# Fitting a minibinder to a thioredoxin-like protein

The starting design is an 81-residue helical minibinder that rests its second and third helices on a eukaryotic thioredoxin-like protein.

Target sequence: MSYVLQHLHNGWQVDQAILVEEDKAVVIRFGHDWDPQCMKMDEILYGIADKVKNFAVFYVVDISEVPDFNKMYELYDPCTVMFFYRNKHIMIDLGTGNNNKINWALEDKQEMIDIVETVYRGARKGRGLVISPKDYSTKYRY

Starting design: GLTEEEKELKEEIEKQYQLYKKWYKEGLKEGNHLAIFLFVKFDRVYKEGNDEKAVIAFKYLKERIKNDKELRKIFEKAKKQ

Helix 2 runs from the target's N-terminal loop, around Tyr3 and Val4, past a target helix bearing Met39, Asp42, Glu43 and Tyr46. Helix 3 covers the target's Trp34 and Pro36 and reaches Glu43. All structures and outcomes here are computed, and none has been confirmed by experiment.

## Helix 2 and the target's acidic residues

What is the predicted binding outcome of F37L+R44Y? A reduction. The binder's Phe37 lies against the target's Leu5, Asp42, Glu43 and Tyr46, while the smaller leucine reaches only the last two. Tyrosine at 44 gives up arginine's contact with the target's His7 and only grazes other residues. Either loss could matter.

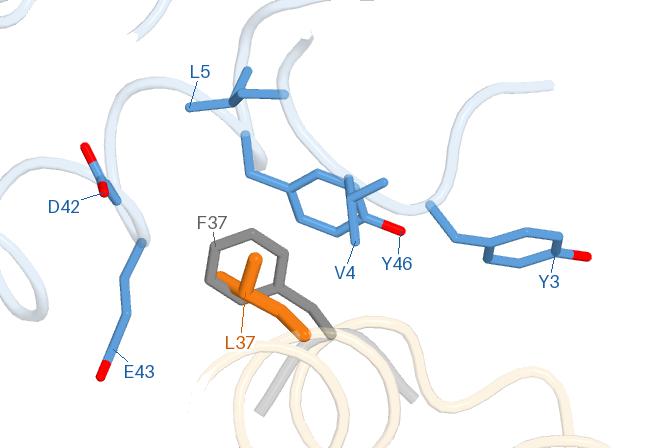
F37L beside the target's Leu5, Asp42, Glu43 and Tyr46, with the old side chain gray, the new one orange and target residues blue. Each close-up shows one of several predicted models, with close polar atoms joined by dashes; a bond that most other predictions lack is treated as absent in the text.

Suppose you could order H33D+K53H: is it expected to bind better or worse than the starting design? Better, and both changes carry forward. Histidine at 53 keeps lysine's contact with the target's Trp34 and adds a hydrogen bond, a plausible source of the gain. Aspartate at 33 keeps a backbone hydrogen bond to the target's Tyr46 but no longer rests on Met1 or Tyr3.

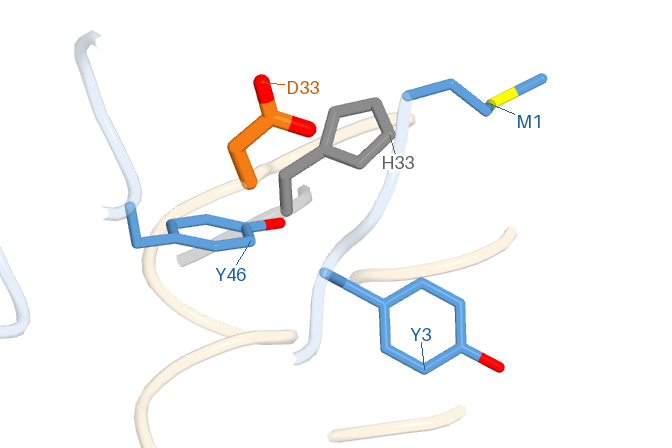
H33D with the target's Met1, Tyr3 and Tyr46.

Does F37K+K41Y raise predicted affinity? No, it lowers it sharply. The variant finds no reliable placement, so its contacts cannot be read. It removes both the binder's Phe37 ring and the salt bridges from Lys41 to the target's Asp33 and Asp42.

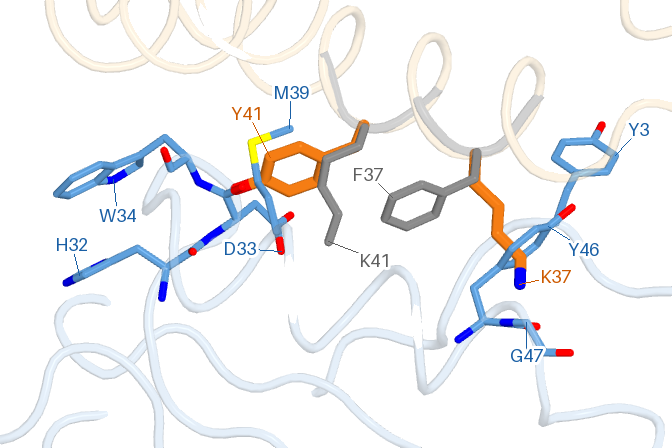
F37K+K41Y laid onto the earlier design's pose, near the target's Asp33, Met39 and Tyr46.

How would you characterise the modelled binding of K41Y+H53M? Badly impaired. Tyrosine at 41 hydrogen-bonds to the target's Asp42 but cannot form lysine's salt bridges. Methionine at 53 touches the target's Trp34 without histidine's hydrogen bond. Both variants with Tyr41 fare badly, suggesting that a bulky ring fits poorly there.

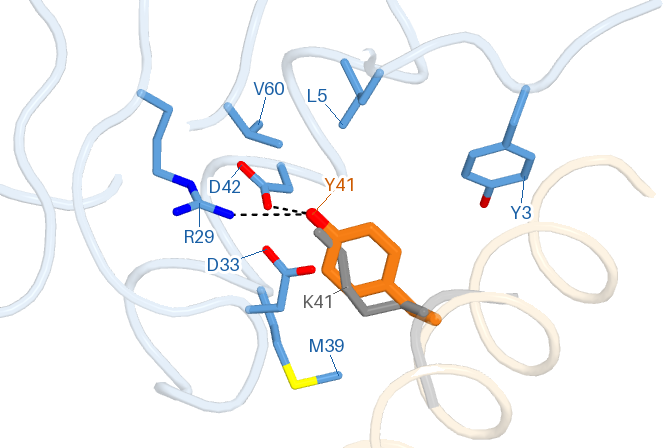
K41Y among the target's Arg29, Asp33, Met39 and Asp42.

## Around the target's Tyr3 and Met39

What does Y20M+I36V+V40F+K41Q do to predicted binding? It improves it, and this becomes the best design so far. Valine at 40 only brushes the target's Val4, whereas phenylalanine covers both Tyr3 and Val4. The binder's Val36 also settles against that tyrosine, and its Asp33 hydrogen-bonds to it.

Glutamine at 41 trades lysine's salt bridges for a hydrogen bond to the target's Met39 backbone, and removes a positive charge near the target's Arg29. Position 20 has no lasting target contact. No single change can take the credit.

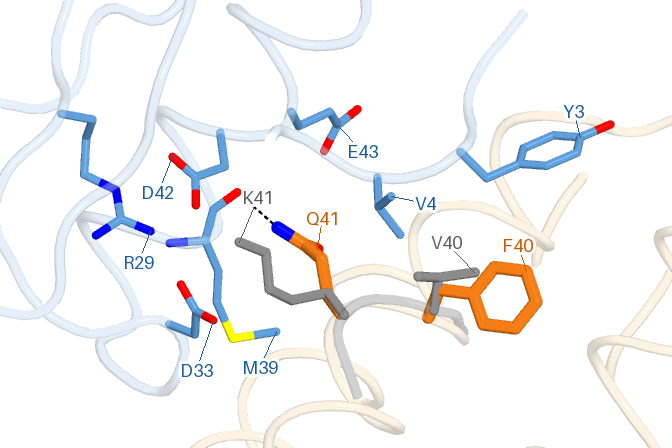
V40F and K41Q with the target's Tyr3, Val4, Arg29 and Met39.

Would Q41R+R44K be expected to bind better or worse than the best design so far? Neither, it is about the same, and the changes are not kept. Arginine at 41 restores salt bridges to the target's Asp33 and Asp42, but sits near Arg29 and loses the Met39 backbone bond. Lysine at 44 retains the salt bridge that arginine now makes to the target's Asp33, without its hydrogen bond to His7. Gains and losses may cancel.

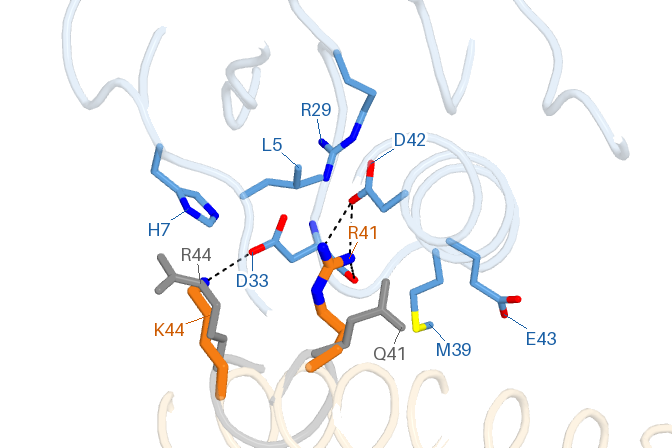
Q41R+R44K near the target's His7, Arg29, Asp33 and Asp42.

Is Q41K+H53R a predicted gain in affinity? No, it is a loss. Lysine at 41 regains its salt bridges, along with likely repulsion from the target's Arg29, and gives up the Met39 backbone bond. Arginine at 53 lacks histidine's hydrogen bond to the target's Trp34. As the preceding variant tolerates a positive charge at 41, position 53 may be the costlier change.

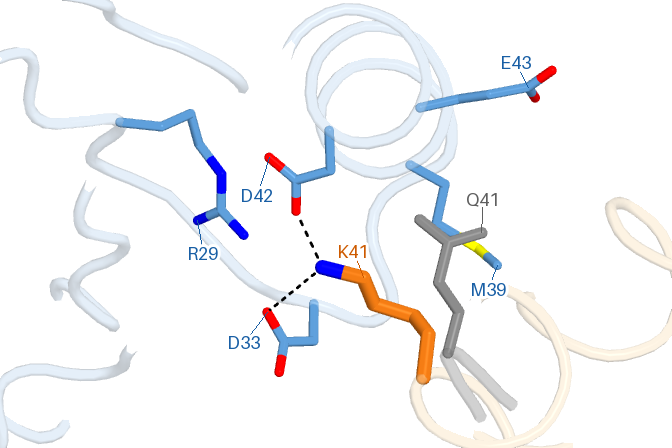
Q41K beside the target's Arg29, Asp33, Met39 and Asp42.

How does modelled binding respond to F37L+F40V+I56V+A57Q? It is severely weakened. Leucine at 37 loses the target's Asp42, valine at 40 merely skims Val4, and the binder's positions 33, 36 and 40 all let go of Tyr3. Positions 56 and 57 keep their partners, which points toward the missing rings.

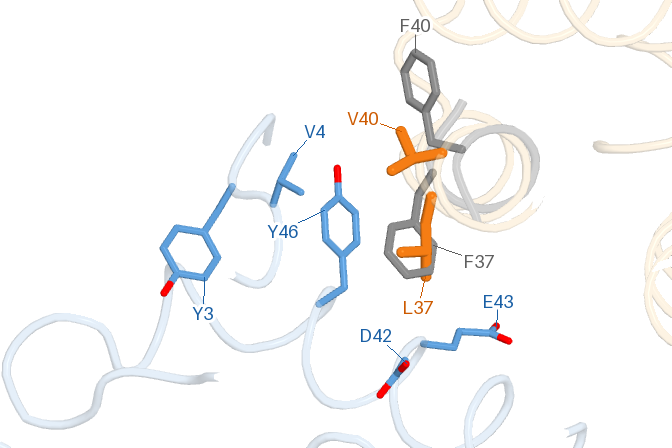
F37L and F40V with the target's Tyr3, Val4, Asp42 and Tyr46.

What is the predicted outcome of F37Y+I56L? A reduction in binding. Tyrosine at 37 adds a hydrogen bond to the target's Asp42 backbone, but the binder's Gln41 loses its bond to Met39. Leucine at 56 keeps the target's Trp34 and, along with the binder's Tyr60, loses Pro36. New hydrogen bonds may not repay that lost nonpolar contact.

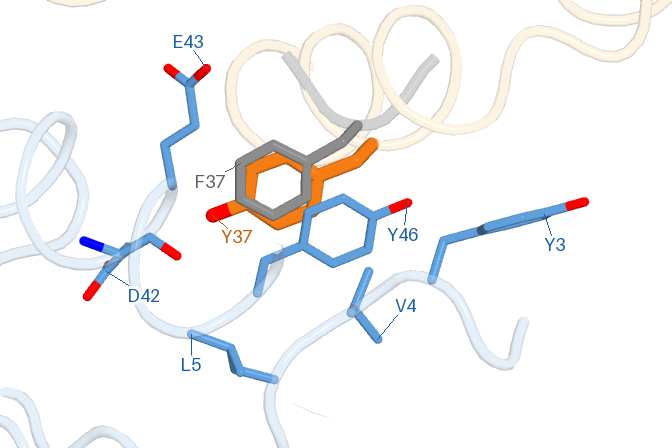
F37Y near the target's Asp42, Glu43 and Tyr46.

## The polar edge and the helices behind it

Would you expect R44N+Y60L to bind better or worse than the best design so far? Much worse. Asparagine at 44, short and neutral, loses arginine's hydrogen bond to the target's His7 and salt bridge to Asp33. Leucine at 60 touches the target's Pro36 and Met39 but, unlike tyrosine, misses Lys40.

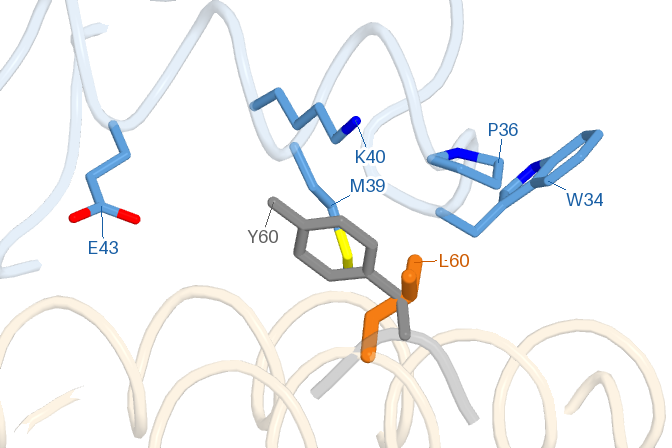
Y60L with the target's Pro36, Met39 and Lys40.

Does V36L+R44Q+E48H+R64N increase predicted affinity? No, it falls steeply, and no dependable pose emerges. The changes remove the arginines that pair with the target's Asp33 and Glu43, which may outweigh any relief from taking the binder's Glu48 away from that aspartate. The effect of enlarging Val36 is unknown.

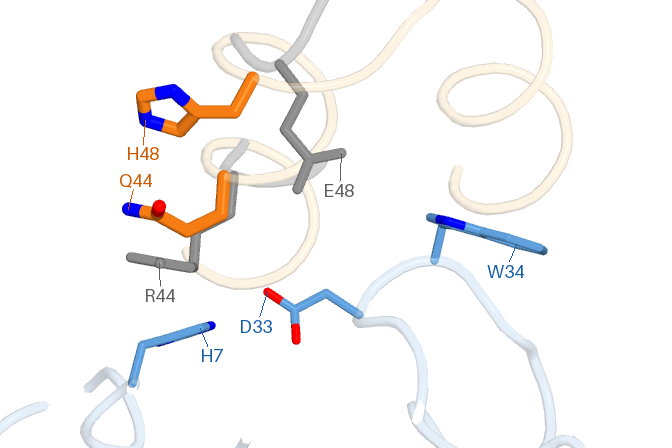
R44Q and E48H near the target's His7, Asp33 and Trp34.

How would you describe the modelled binding of E4P+W23F? Improved, making this the best design so far. Both positions lie in helix 1, with no persistent target contact before or after. The binder's Leu61 newly touches the target's Met39, perhaps through a small adjustment of the helices, but the contacts do not really explain the gain.

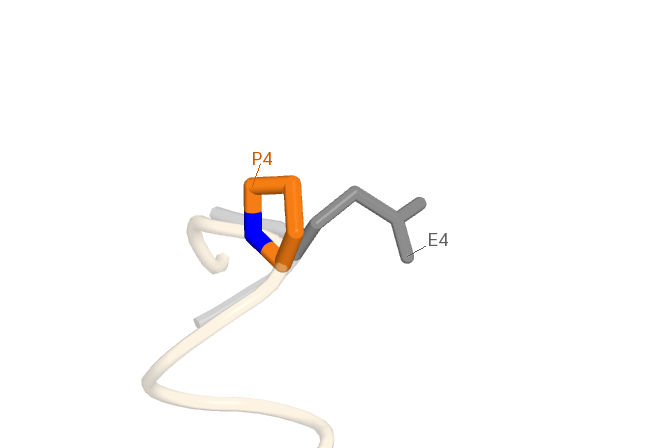
E4P, with no target residue close enough to be drawn.

## Helix 3 and the surface from Trp34 to Glu43

What happens to predicted binding with H53L+I56F? It drops greatly. Leucine at 53 touches the target's Trp34 but cannot hydrogen-bond to it. Phenylalanine at 56 contacts only Pro36, where isoleucine spans both target residues. A more hydrophobic pair thus appears to hold the tryptophan less well.

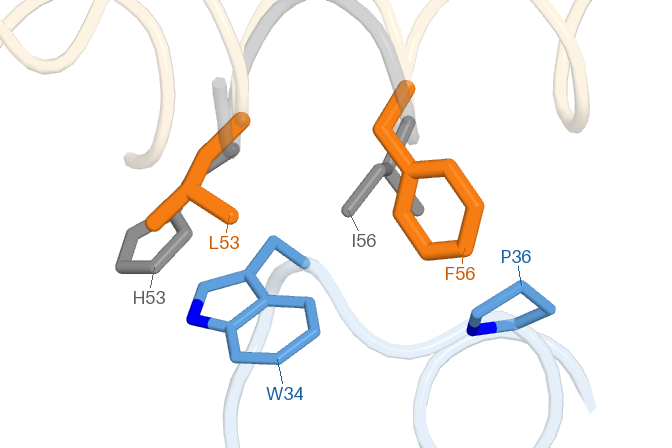
H53L+I56F beside the target's Trp34 and Pro36.

If you ordered L34H+A57Y, should you expect better or worse binding? Far worse. Histidine at 34 turns leucine's contact with the target's Glu43 into a hydrogen bond. Tyrosine at 57, however, loses alanine's contact with the target's Trp34, and the binder's Gln41 comes away from Met39. The large ring probably crowds a tight spot.

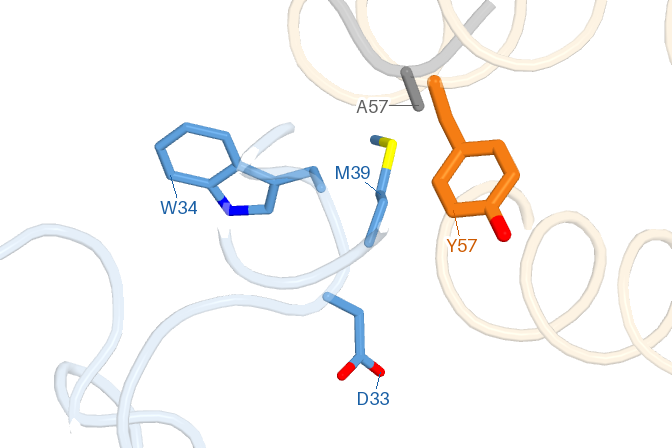
A57Y with the target's Asp33, Trp34 and Met39.

Is V45I+Y60I predicted to gain affinity? No, it loses a great deal. Isoleucine at 45 adds contact with the target's Met39, but the binder's Ile56 and Ala57 part from Trp34. Isoleucine at 60, like leucine earlier, falls short of the target's Lys40.

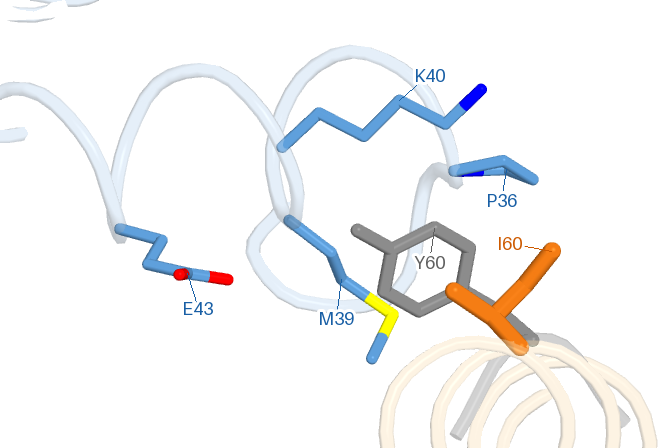
Y60I near the target's Pro36, Met39 and Lys40.

How does V36E+E48I+Y60V+L61K fare in modelled binding? It is heavily impaired, and the binder shifts on the target. Glutamate at 36 loses the target's Tyr3, valine at 60 misses Lys40, and lysine at 61 puts a charge against nonpolar Met39. Isoleucine at 48 removes a like charge near the target's Asp62 but makes no lasting contact.

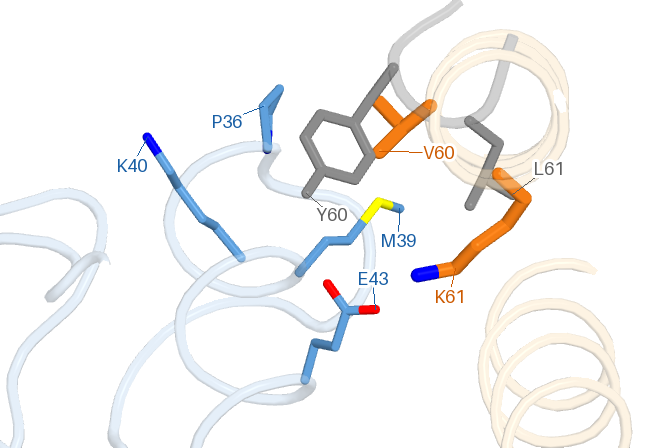
Y60V and L61K with the target's Pro36, Met39 and Lys40.

What is the predicted effect of F37L+R64Q? A large reduction in binding. Leucine at 37 touches the target's Tyr3 and Tyr46 but leaves Asp42 and Glu43, and glutamine at 64 loses the salt bridge to Glu43. Two holds on the same glutamate disappear together.

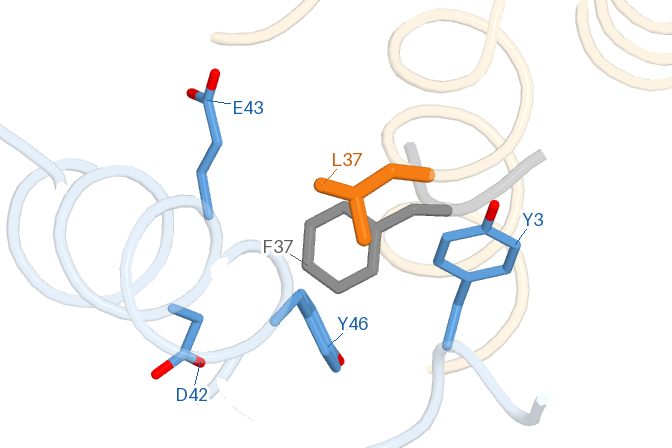
F37L beside the target's Tyr3, Asp42, Glu43 and Tyr46.

## The whole interface

The best design overall carries E4P+Y20M+W23F+H33D+I36V+V40F+K41Q+K53H. It is predicted to bind far better than the start, with a confidently modelled interface.

Its sequence: GLTPEEKELKEEIEKQYQLMKKFYKEGLKEGNDLAVFLFFQFDRVYKEGNDEHAVIAFKYLKERIKNDKELRKIFEKAKKQ

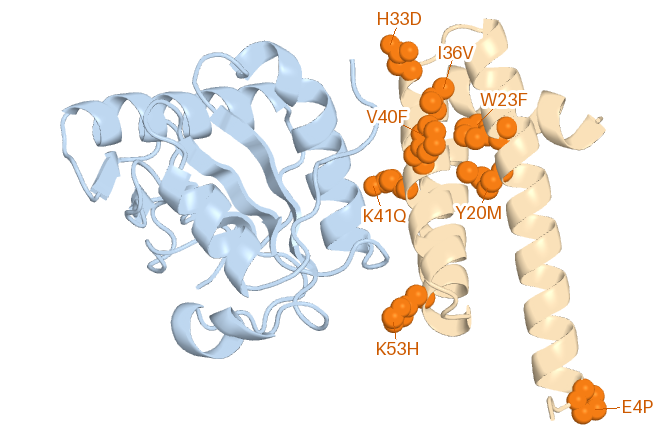
The final complex, with the target pale blue, the binder pale orange and side chains that differ from the start as orange spheres.

Because the changes come in groups, each position's role is an inference. On helix 2, the predictions favor Phe37 across the target's Asp42, Glu43 and Tyr46, and Phe40 over Tyr3 and Val4, supported by the binder's Asp33 and Val36. Position 41 suits a flexible polar side chain, with glutamine bonding to the target's Met39 backbone. Long, positive side chains at 44 and 64 meet the target's Asp33 and Glu43.

On helix 3, the predictions favor His53 hydrogen-bonded to the target's Trp34, Ile56 spanning Trp34 and Pro36, a small Ala57, and Tyr60 reaching across Pro36, Met39 and Lys40.

They argue against replacing the rings at 37, 40 and 60 with aliphatic side chains, adding bulky rings at 41, 56 or 57, neutralising 44 or 64, and giving up the hydrogen bond at 53.